# Side-chain replacements in a minibinder for a bacterial aldolase

The target is bacterial 2,4-dihydroxyhept-2-ene-1,7-dioic acid aldolase.

Target sequence: MTQETFTAAARAETPAAARYLGQLSKHFAHKIRVDYAADATPPEGLAHFPWGTCRMRAEGGALAVEATADTSDGLERIKHVVDDHLRRFAWREKLVLHWD

Starting binder, 73 residues: NLGFSREELEEIVERFLRGELDFWDSMKLMAKIVPSEKFARVYDALMDEISLDYYDKKASEKFMREFIRRVSQ

Structure prediction before any mutation:
Amino acid sequence: MTQETFTAAARAETPAAARYLGQLSKHFAHKIRVDYAADATPPEGLAHFPWGTCRMRAEGGALAVEATADTSDGLERIKHVVDDHLRRFAWREKLVLHWD
Amino acid sequence: NLGFSREELEEIVERFLRGELDFWDSMKLMAKIVPSEKFARVYDALMDEISLDYYDKKASEKFMREFIRRVSQ
């Protein structure tokens, strides 16, 4: 029996990718488990939301994000939470995640 | 001569401490007071130097007071 998962990926170019990764990871860690590896290559974080997971990476001048959930609604919730918080942290630049 | 009022910046911190502003609204207000080039230089330097836990109100206050100190030099 094949178990369905719903996945979306997004990317935003920014010279501050590592900063935003850290801000997102540290913020979410107050409420959920986040596996944050600032010293990885590339730096990355894995956030464990109630609805699924979100992997974040600071890749050579870009913030790359991949969300995975068991339901379509769960996926949209993760996307919204990430978008909302990134907009807050990146208030000084026009930073837009382009979700596939 | 700063060209702006340090007292106005300190009042924003007091409003933050009273719960009238969150950290981000506080910094947005300071950005309207401090000249944009100086604001960007000091803010970016502090954000790179300090792993700010903005959930921690004491850490946020400390960040804002250090910001004010640097822009007022």

The target site combines helical residues (Arg19, Gln23, Lys26, His27, His30, Lys31, His85, Arg88 and Phe89) with loop residues Trp91 and Arg92, making it rich in positive charges and rings. Every structure and binding effect described here is computed, not measured.

All replacements are in the binder. Each mutant is made from, and compared with, the best design so far, initially the starting binder.

## Ala40 to Ser, Tyr43 to Glu, Ser51 to Gly

Q: Could these replacements cost the binder some of its grip?

A: Yes, the predicted grip loosens. Tyr43, in the binder's third helix, originally hydrogen-bonds to target Trp91 and rests against Arg92. Losing its ring may matter, but the mutant cannot be placed reliably, and three changes share the blame.

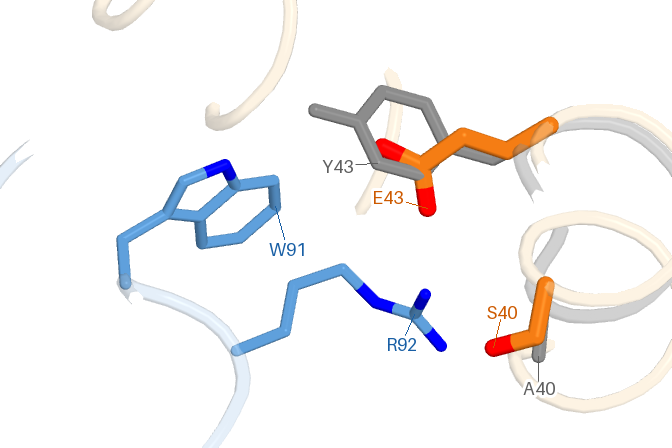
Tyr43 to Glu and Ala40 to Ser, with old side chains gray, new ones orange, and target Trp91 and Arg92 blue. These views use one predicted model apiece and draw its polar contacts as dashes; the text counts only contacts that most of the models share.

## Trp24 to Tyr, Asp53 to Glu, Tyr55 to Ala

Q: Could you tell me whether this trio improves affinity?

A: No, predicted affinity drops. Trp24, in the binder's second helix, lies against target Arg88, Phe89 and Trp91, while loop residues Asp53 and Tyr55 meet target His30. Smaller side chains at 24 and 55 may cover less surface, though the new arrangement is uncertain.

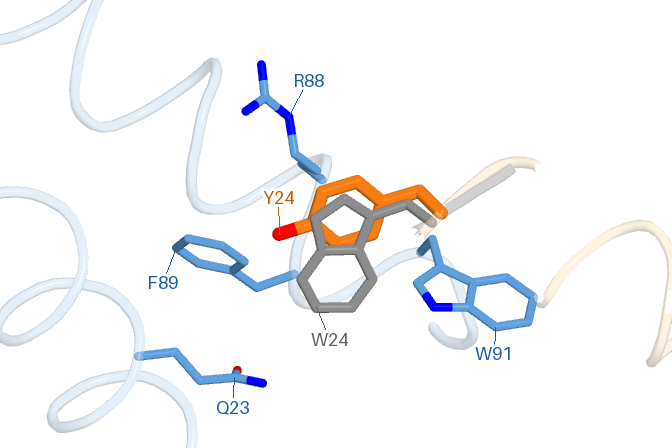
Trp24 to Tyr, overlaid on the earlier pose near target Arg88, Phe89 and Trp91.

## Ala40 to Ser, Tyr43 to Phe

Q: Is this pair likely to make the binder stickier?

A: Yes, it is predicted to be far stickier, and both replacements carry forward. Ser40 gains a hydrogen bond to target Arg92, which alanine only grazes. Phe43 stays against Arg92 but loses the bond to target Trp91. Binder Met47 also shifts from target Arg19 to Phe89, so the gain may reflect a broader resettling.

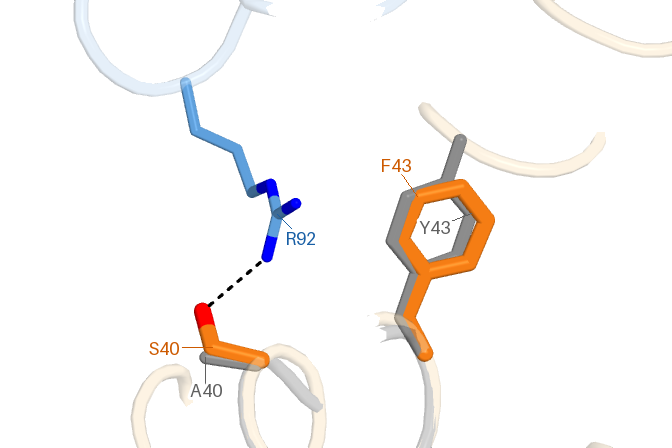
Tyr43 to Phe and Ala40 to Ser beside target Arg92, with the old binder overlaid on the new pose.

## Phe43 to Tyr, Ser51 to Gly

Q: Does this mutant hold the target more tightly?

A: Seemingly not; its modelled grip loosens greatly. Glycine removes the Ser51 side chain, which here hydrogen-bonds to target His30 and the Lys26 backbone. Those bonds may matter in this setting, but no dependable structure emerges to show it.

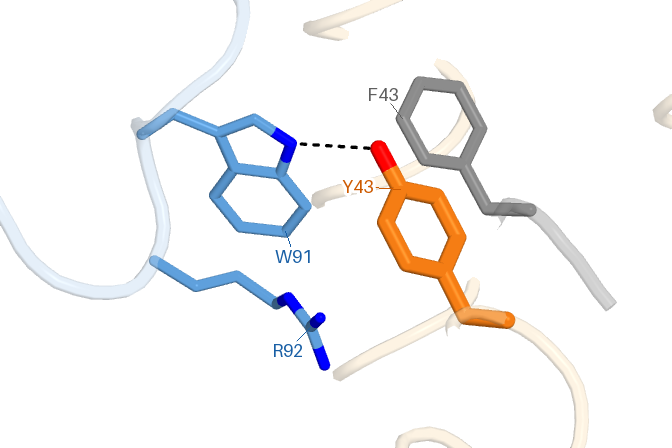
Phe43 to Tyr beside target Trp91 and Arg92.

## Glu11 to Arg, Ser51 to Gly, Tyr55 to Glu

Q: Could these changes weaken the binder's grip?

A: Yes, the computed grip loosens sharply. The binder gives up the Ser51 hydroxyl and the Tyr55 ring that leans on target His27, while Glu11 has no lasting contact to lose. With the mutant's placement unresolved, the cause remains open.

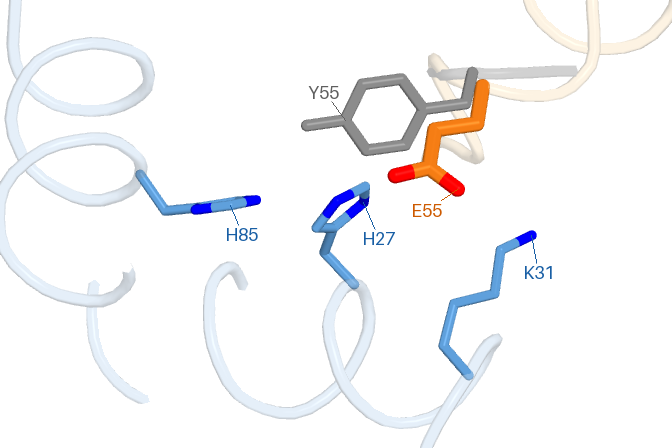
Tyr55 to Glu, overlaid near target His27, Lys31 and His85.

## Asp44 to Trp, Tyr54 to Arg

Q: Would you tell me whether this pair raises affinity?

A: No, predicted affinity falls steeply. Asp44 forms salt bridges with target Arg19 and Arg92. Tyr54 nestles among target His27, Arg88 and Phe89 and hydrogen-bonds to His85. The new contacts are unknown, but removing an acid and adding a positive charge plausibly suits this basic site poorly.

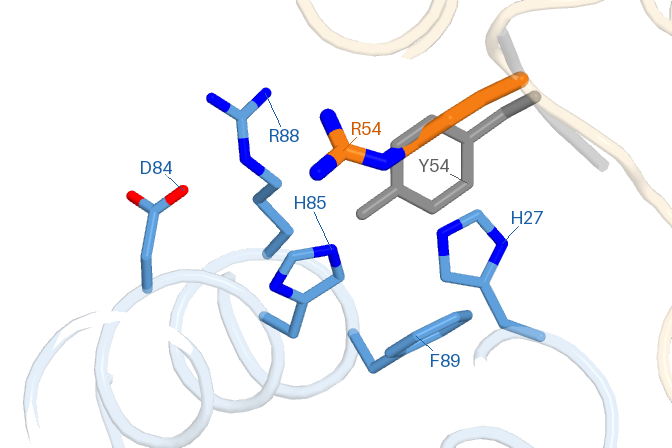
Tyr54 to Arg, overlaid near target His27, His85, Arg88 and Phe89.

## Ser40 to Ala, Phe43 to Tyr, Tyr55 to Glu

Q: Are these replacements likely to add stickiness?

A: Yes, the mutant is predicted to be stickier and becomes the best design so far. Ala40 gives up the hydrogen bond to target Arg92, Tyr43 regains its bond to target Trp91, and Glu55 only brushes target His27, Lys31 and His85.

With two reversions, Glu55 is now the sole difference from the start, so it accounts for the gain over that design. Attraction to target Lys31 is a plausible reason, though Glu55 does not rescue the earlier mutant carrying Arg11 and Gly51.

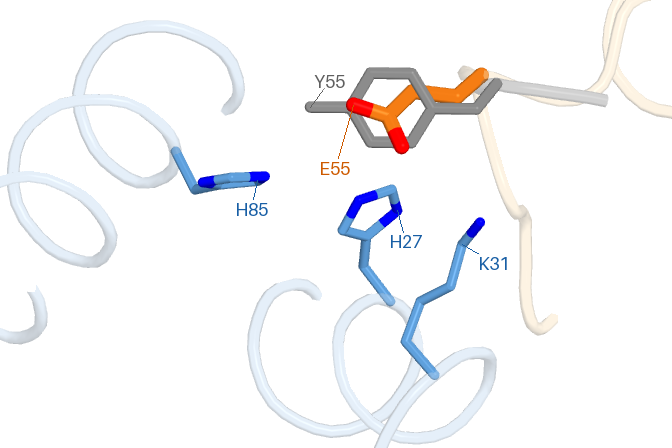
Tyr55 to Glu beside target His27, Lys31 and His85.

## Asp44 to Asn, Lys58 to Glu

Q: Does this mutant cling more tightly?

A: Seemingly not; its predicted grip loosens. Neutral Asn44 still touches target Arg19 and hydrogen-bonds to Arg92, but both salt bridges disappear. Binder position 58 makes no persistent contact either way, so the lost charge at 44 is the likelier cause.

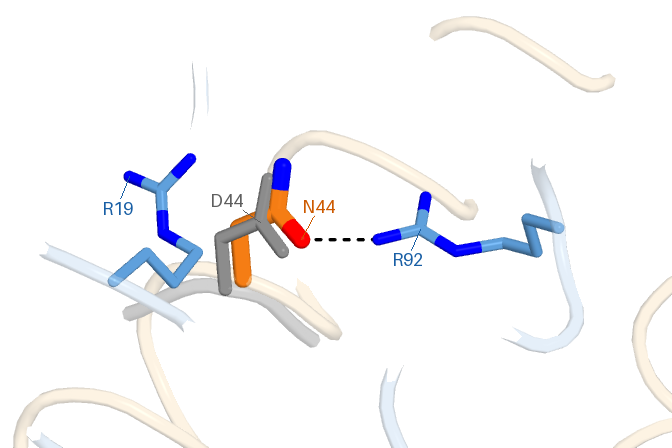
Asp44 to Asn beside target Arg19 and Arg92.

## Lys32 to Gly, Lys38 to Arg, Ser51 to Gly, Val71 to Ala

Q: Could this set cost the binder some grip?

A: No, the modelled grip tightens, and all four carry forward. Gly51 keeps the backbone hydrogen bond to target His30 and loses serine's packing against Lys26. The other three have no stable target contact. These contacts do not explain the gain, but Gly51, present in three earlier losses, is evidently acceptable here.

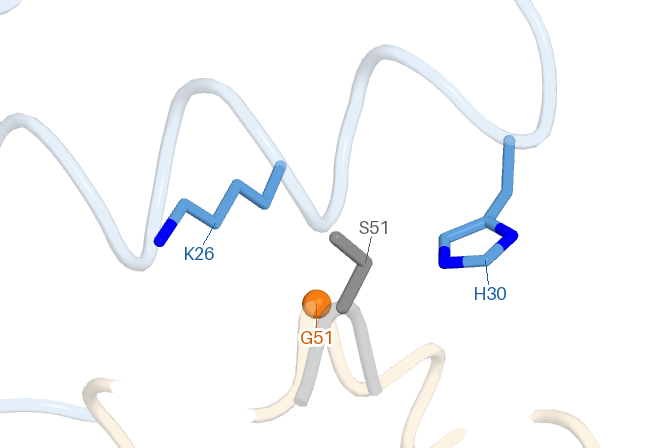
Ser51 to Gly beside target Lys26 and His30.

## Met27 to Trp, Phe39 to Leu, Asp53 to Leu, Tyr54 to Phe

Q: May I ask whether these changes improve affinity?

A: No, computed affinity drops greatly, with no trustworthy placement. Leu53 cannot keep aspartate's salt bridge to target Lys31, and Phe54 lacks a hydroxyl to offer target His85. Binder positions 27 and 39 both border target Trp91, so reshaping them may also spoil the fit.

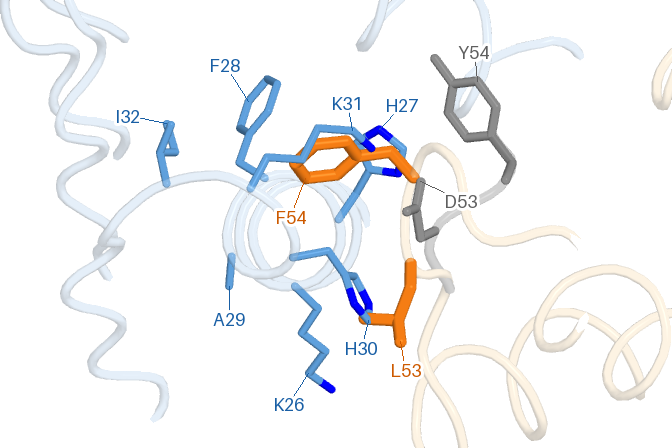
Tyr54 to Phe and Asp53 to Leu, overlaid near target His27, His30 and Lys31.

## Phe4 to Tyr, Ala40 to Asp, Asp44 to Asn

Q: Is this combination likely to be stickier?

A: No, it is predicted to be far less sticky. Asp40 gains a salt bridge to target Arg92, but Asn44 loses both of aspartate's bridges, and binder Tyr43 no longer rests on Arg92. Position 4 stays out of steady contact. An acid at 40 apparently cannot stand in for one at 44 that reaches two arginines.

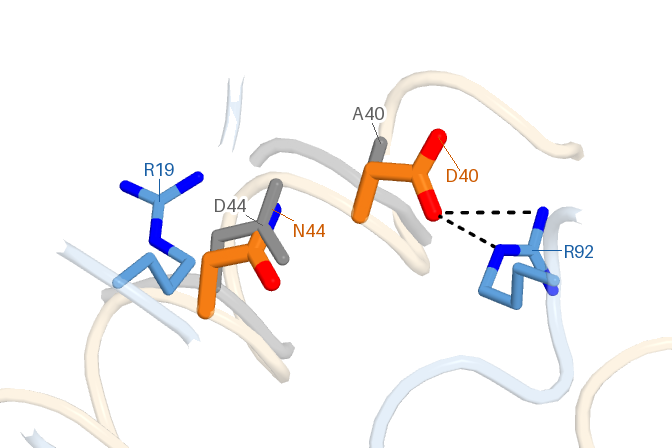
Asp44 to Asn and Ala40 to Asp beside target Arg19 and Arg92.

## Trp24 to Gln, Phe39 to Glu

Q: Does this pair give a tighter hold?

A: Seemingly not; the predicted hold is much weaker, and the binding mode is unclear. Both original rings press against target Trp91, and Trp24 also covers target Arg88 and Phe89. Flexible polar side chains probably match this aromatic patch poorly.

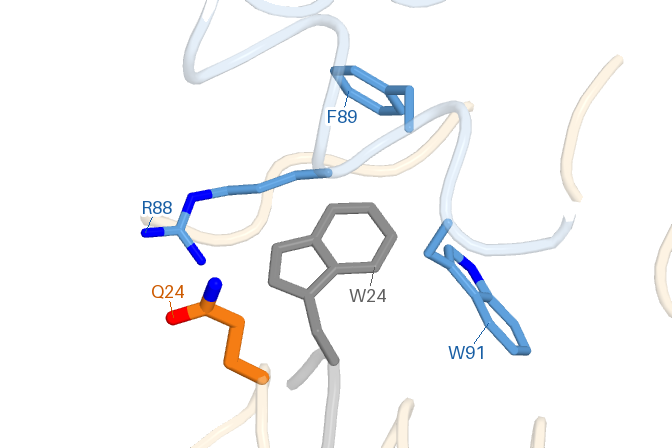
Trp24 to Gln, overlaid near target Arg88, Phe89 and Trp91.

## Met27 to Val, Tyr43 to Glu, Asp53 to Glu, Glu55 to Tyr

Q: Could these replacements loosen the grip?

A: Yes, the computed grip loosens severely. The mutant sacrifices the Tyr43 ring against target Trp91 and Arg92, along with the salt bridge Glu55 now makes to target Lys31. No reliable complex results, though a second loss involving Glu43 suggests that position prefers a ring.

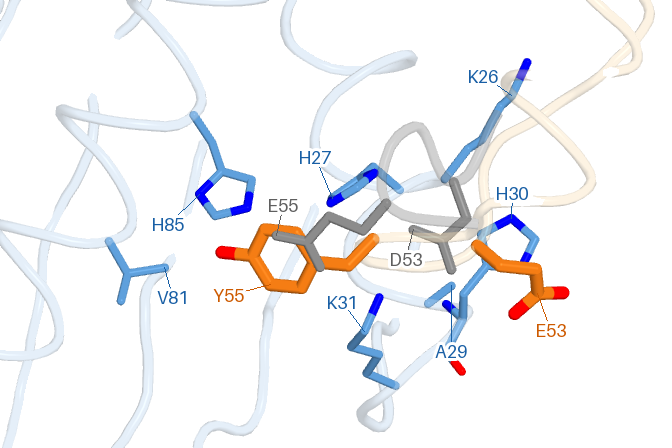
Glu55 to Tyr and Asp53 to Glu, overlaid near target His27, His30, Lys31 and His85.

## Phe39 to Tyr, Ala40 to Thr, Tyr43 to Phe, Gly51 to Ser

Q: Could you say whether this set improves affinity?

A: No, predicted affinity drops sharply. Residue 39 moves from target Trp91 to Arg92, Phe43 merely skims target Gln23, and binder Asp48 loses its salt bridge to target Arg19. Thr40 still only grazes target Arg92, while Ser51 adds packing on target His30. Together, modest changes seem to pull two binder rings off Trp91.

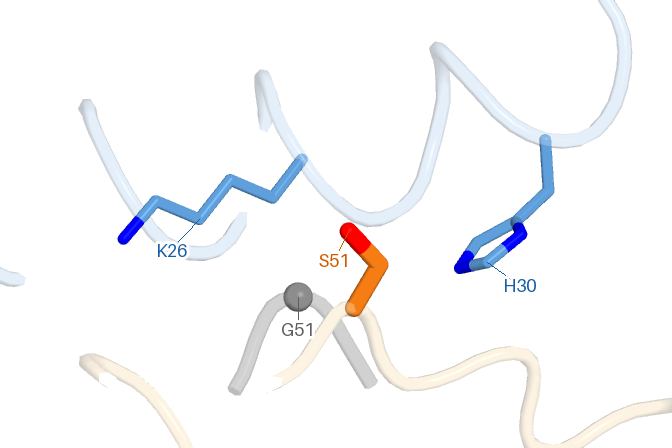
Gly51 to Ser beside target Lys26 and His30.

## Gly32 to Glu, Arg38 to Lys, Gly51 to Ala, Glu55 to Tyr

Q: Is this mutant likely to stick better?

A: No, predicted stickiness is about unchanged, and the mutant is not kept. Tyr55 trades the salt bridge with target Lys31 for packing on His27 and a hydrogen bond to His85. Ala51 keeps the backbone bond to target His30 and adds contact with Lys26. Positions 32 and 38 remain unengaged, so the loop's gains and losses may cancel.

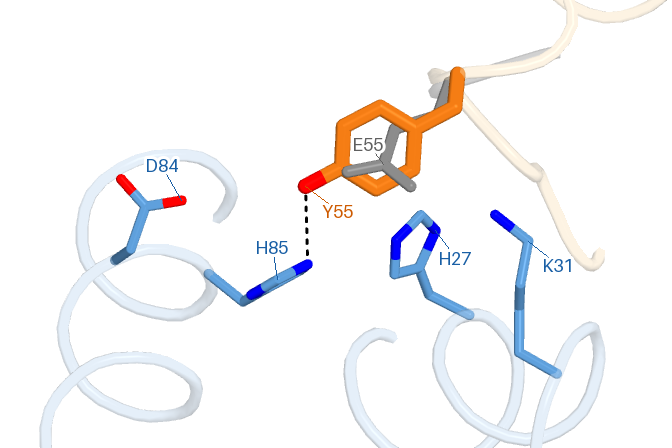
Glu55 to Tyr beside target His27, Lys31 and His85.

## Ala40 to Leu, Asp48 to Glu, Gly51 to Met

Q: Might this trio cost some grip?

A: Yes, the modelled grip weakens greatly. Asp48 pairs with target Arg19 and has a backbone hydrogen bond with Lys26, while Gly51 sits by target His30. All three replacements add bulk, so crowding is plausible, although the mutant's position is too uncertain to tell.

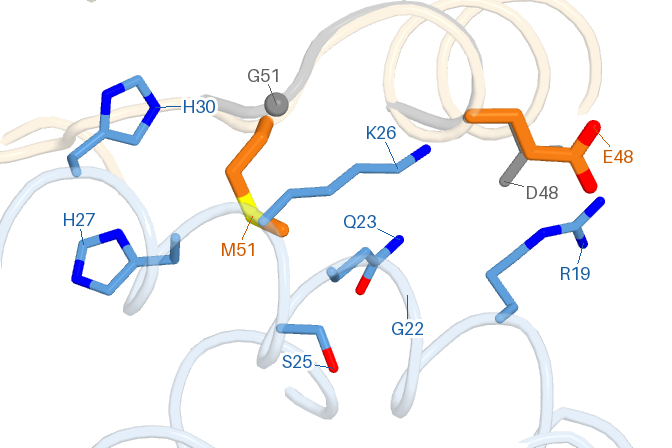
Gly51 to Met and Asp48 to Glu, overlaid near target Arg19, Lys26 and His30.

## Trp24 to Glu, Asp44 to Glu, Met47 to Ser, Gly51 to Tyr

Q: Does this mutant hold on more firmly?

A: Seemingly not; its predicted grip is far looser, with no convincing fit. Trp24 and Met47 both lie against target Phe89, and polar replacements probably strip away that nonpolar cover. The longer acid at 44 and the ring at 51 cannot be judged separately.

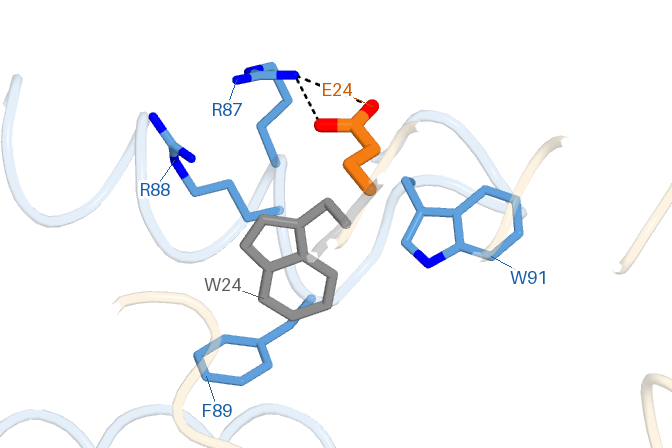
Trp24 to Glu beside target Arg88, Phe89 and Trp91.

## Phe39 to Asn, Asp48 to Leu, Leu52 to Val, Glu55 to Gln

Q: Would you kindly say whether these changes improve affinity?

A: No, computed affinity falls a long way. Neutral residues at 48 and 55 cannot form salt bridges with target Arg19 and Lys31, and Asn39 offers target Trp91 no ring. Val52 might also disturb the backbone bond to target His27. Without a credible structure, each remains a suspect.

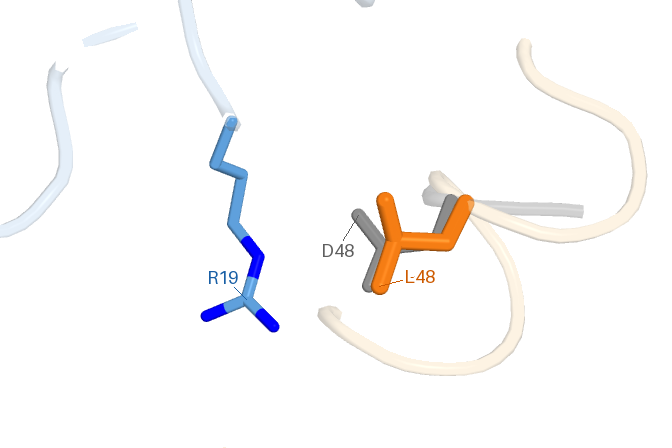
Asp48 to Leu, overlaid near target Arg19.

## What this target wants from a binder

The best design overall carries Lys32 to Gly, Lys38 to Arg, Ser51 to Gly, Tyr55 to Glu and Val71 to Ala. It is predicted to bind far better than the start, with a confidently modelled interface.

Final sequence: NLGFSREELEEIVERFLRGELDFWDSMKLMAGIVPSERFARVYDALMDEIGLDYEDKKASEKFMREFIRRASQ

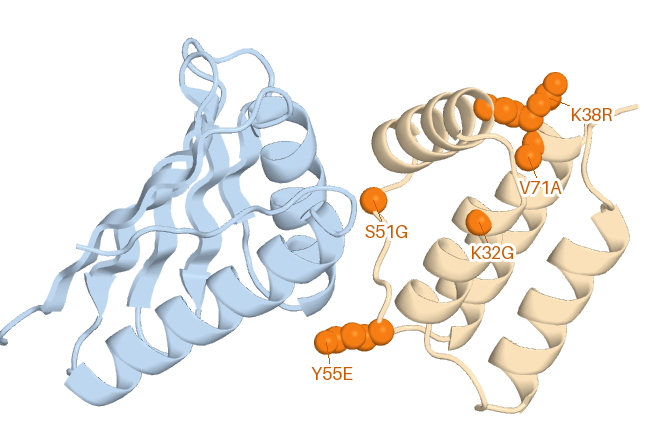
The final complex, with the target pale blue, the binder pale orange, and side chains that differ from the start as orange spheres.

The predictions favor three features, inferred mostly from combined replacements. The first is a nonpolar cradle: binder Trp24, Phe39 and Tyr43 surround target Trp91, while Met47 covers target Phe89. Phenylalanine can serve at 43 alongside Ser40.

The second is well-placed negative charge. Binder Asp44 reaches target Arg19 and Arg92, Asp48 meets target Arg19, and Asp53 and Glu55 pair with target Lys31. Tyrosine is a workable alternative at 55 in some settings.

The third is a close-fitting loop, with a small residue at 51, backbone bonds to target His27 and His30, and binder Tyr54 hydrogen-bonded to target His85.

The predictions disfavor combinations that swap the cradle's rings for acids or amides, neutralize the bridging acids, or put bulk at position 51. Even on this positively charged site, an acid appears to help only where it reaches a partner without displacing needed packing.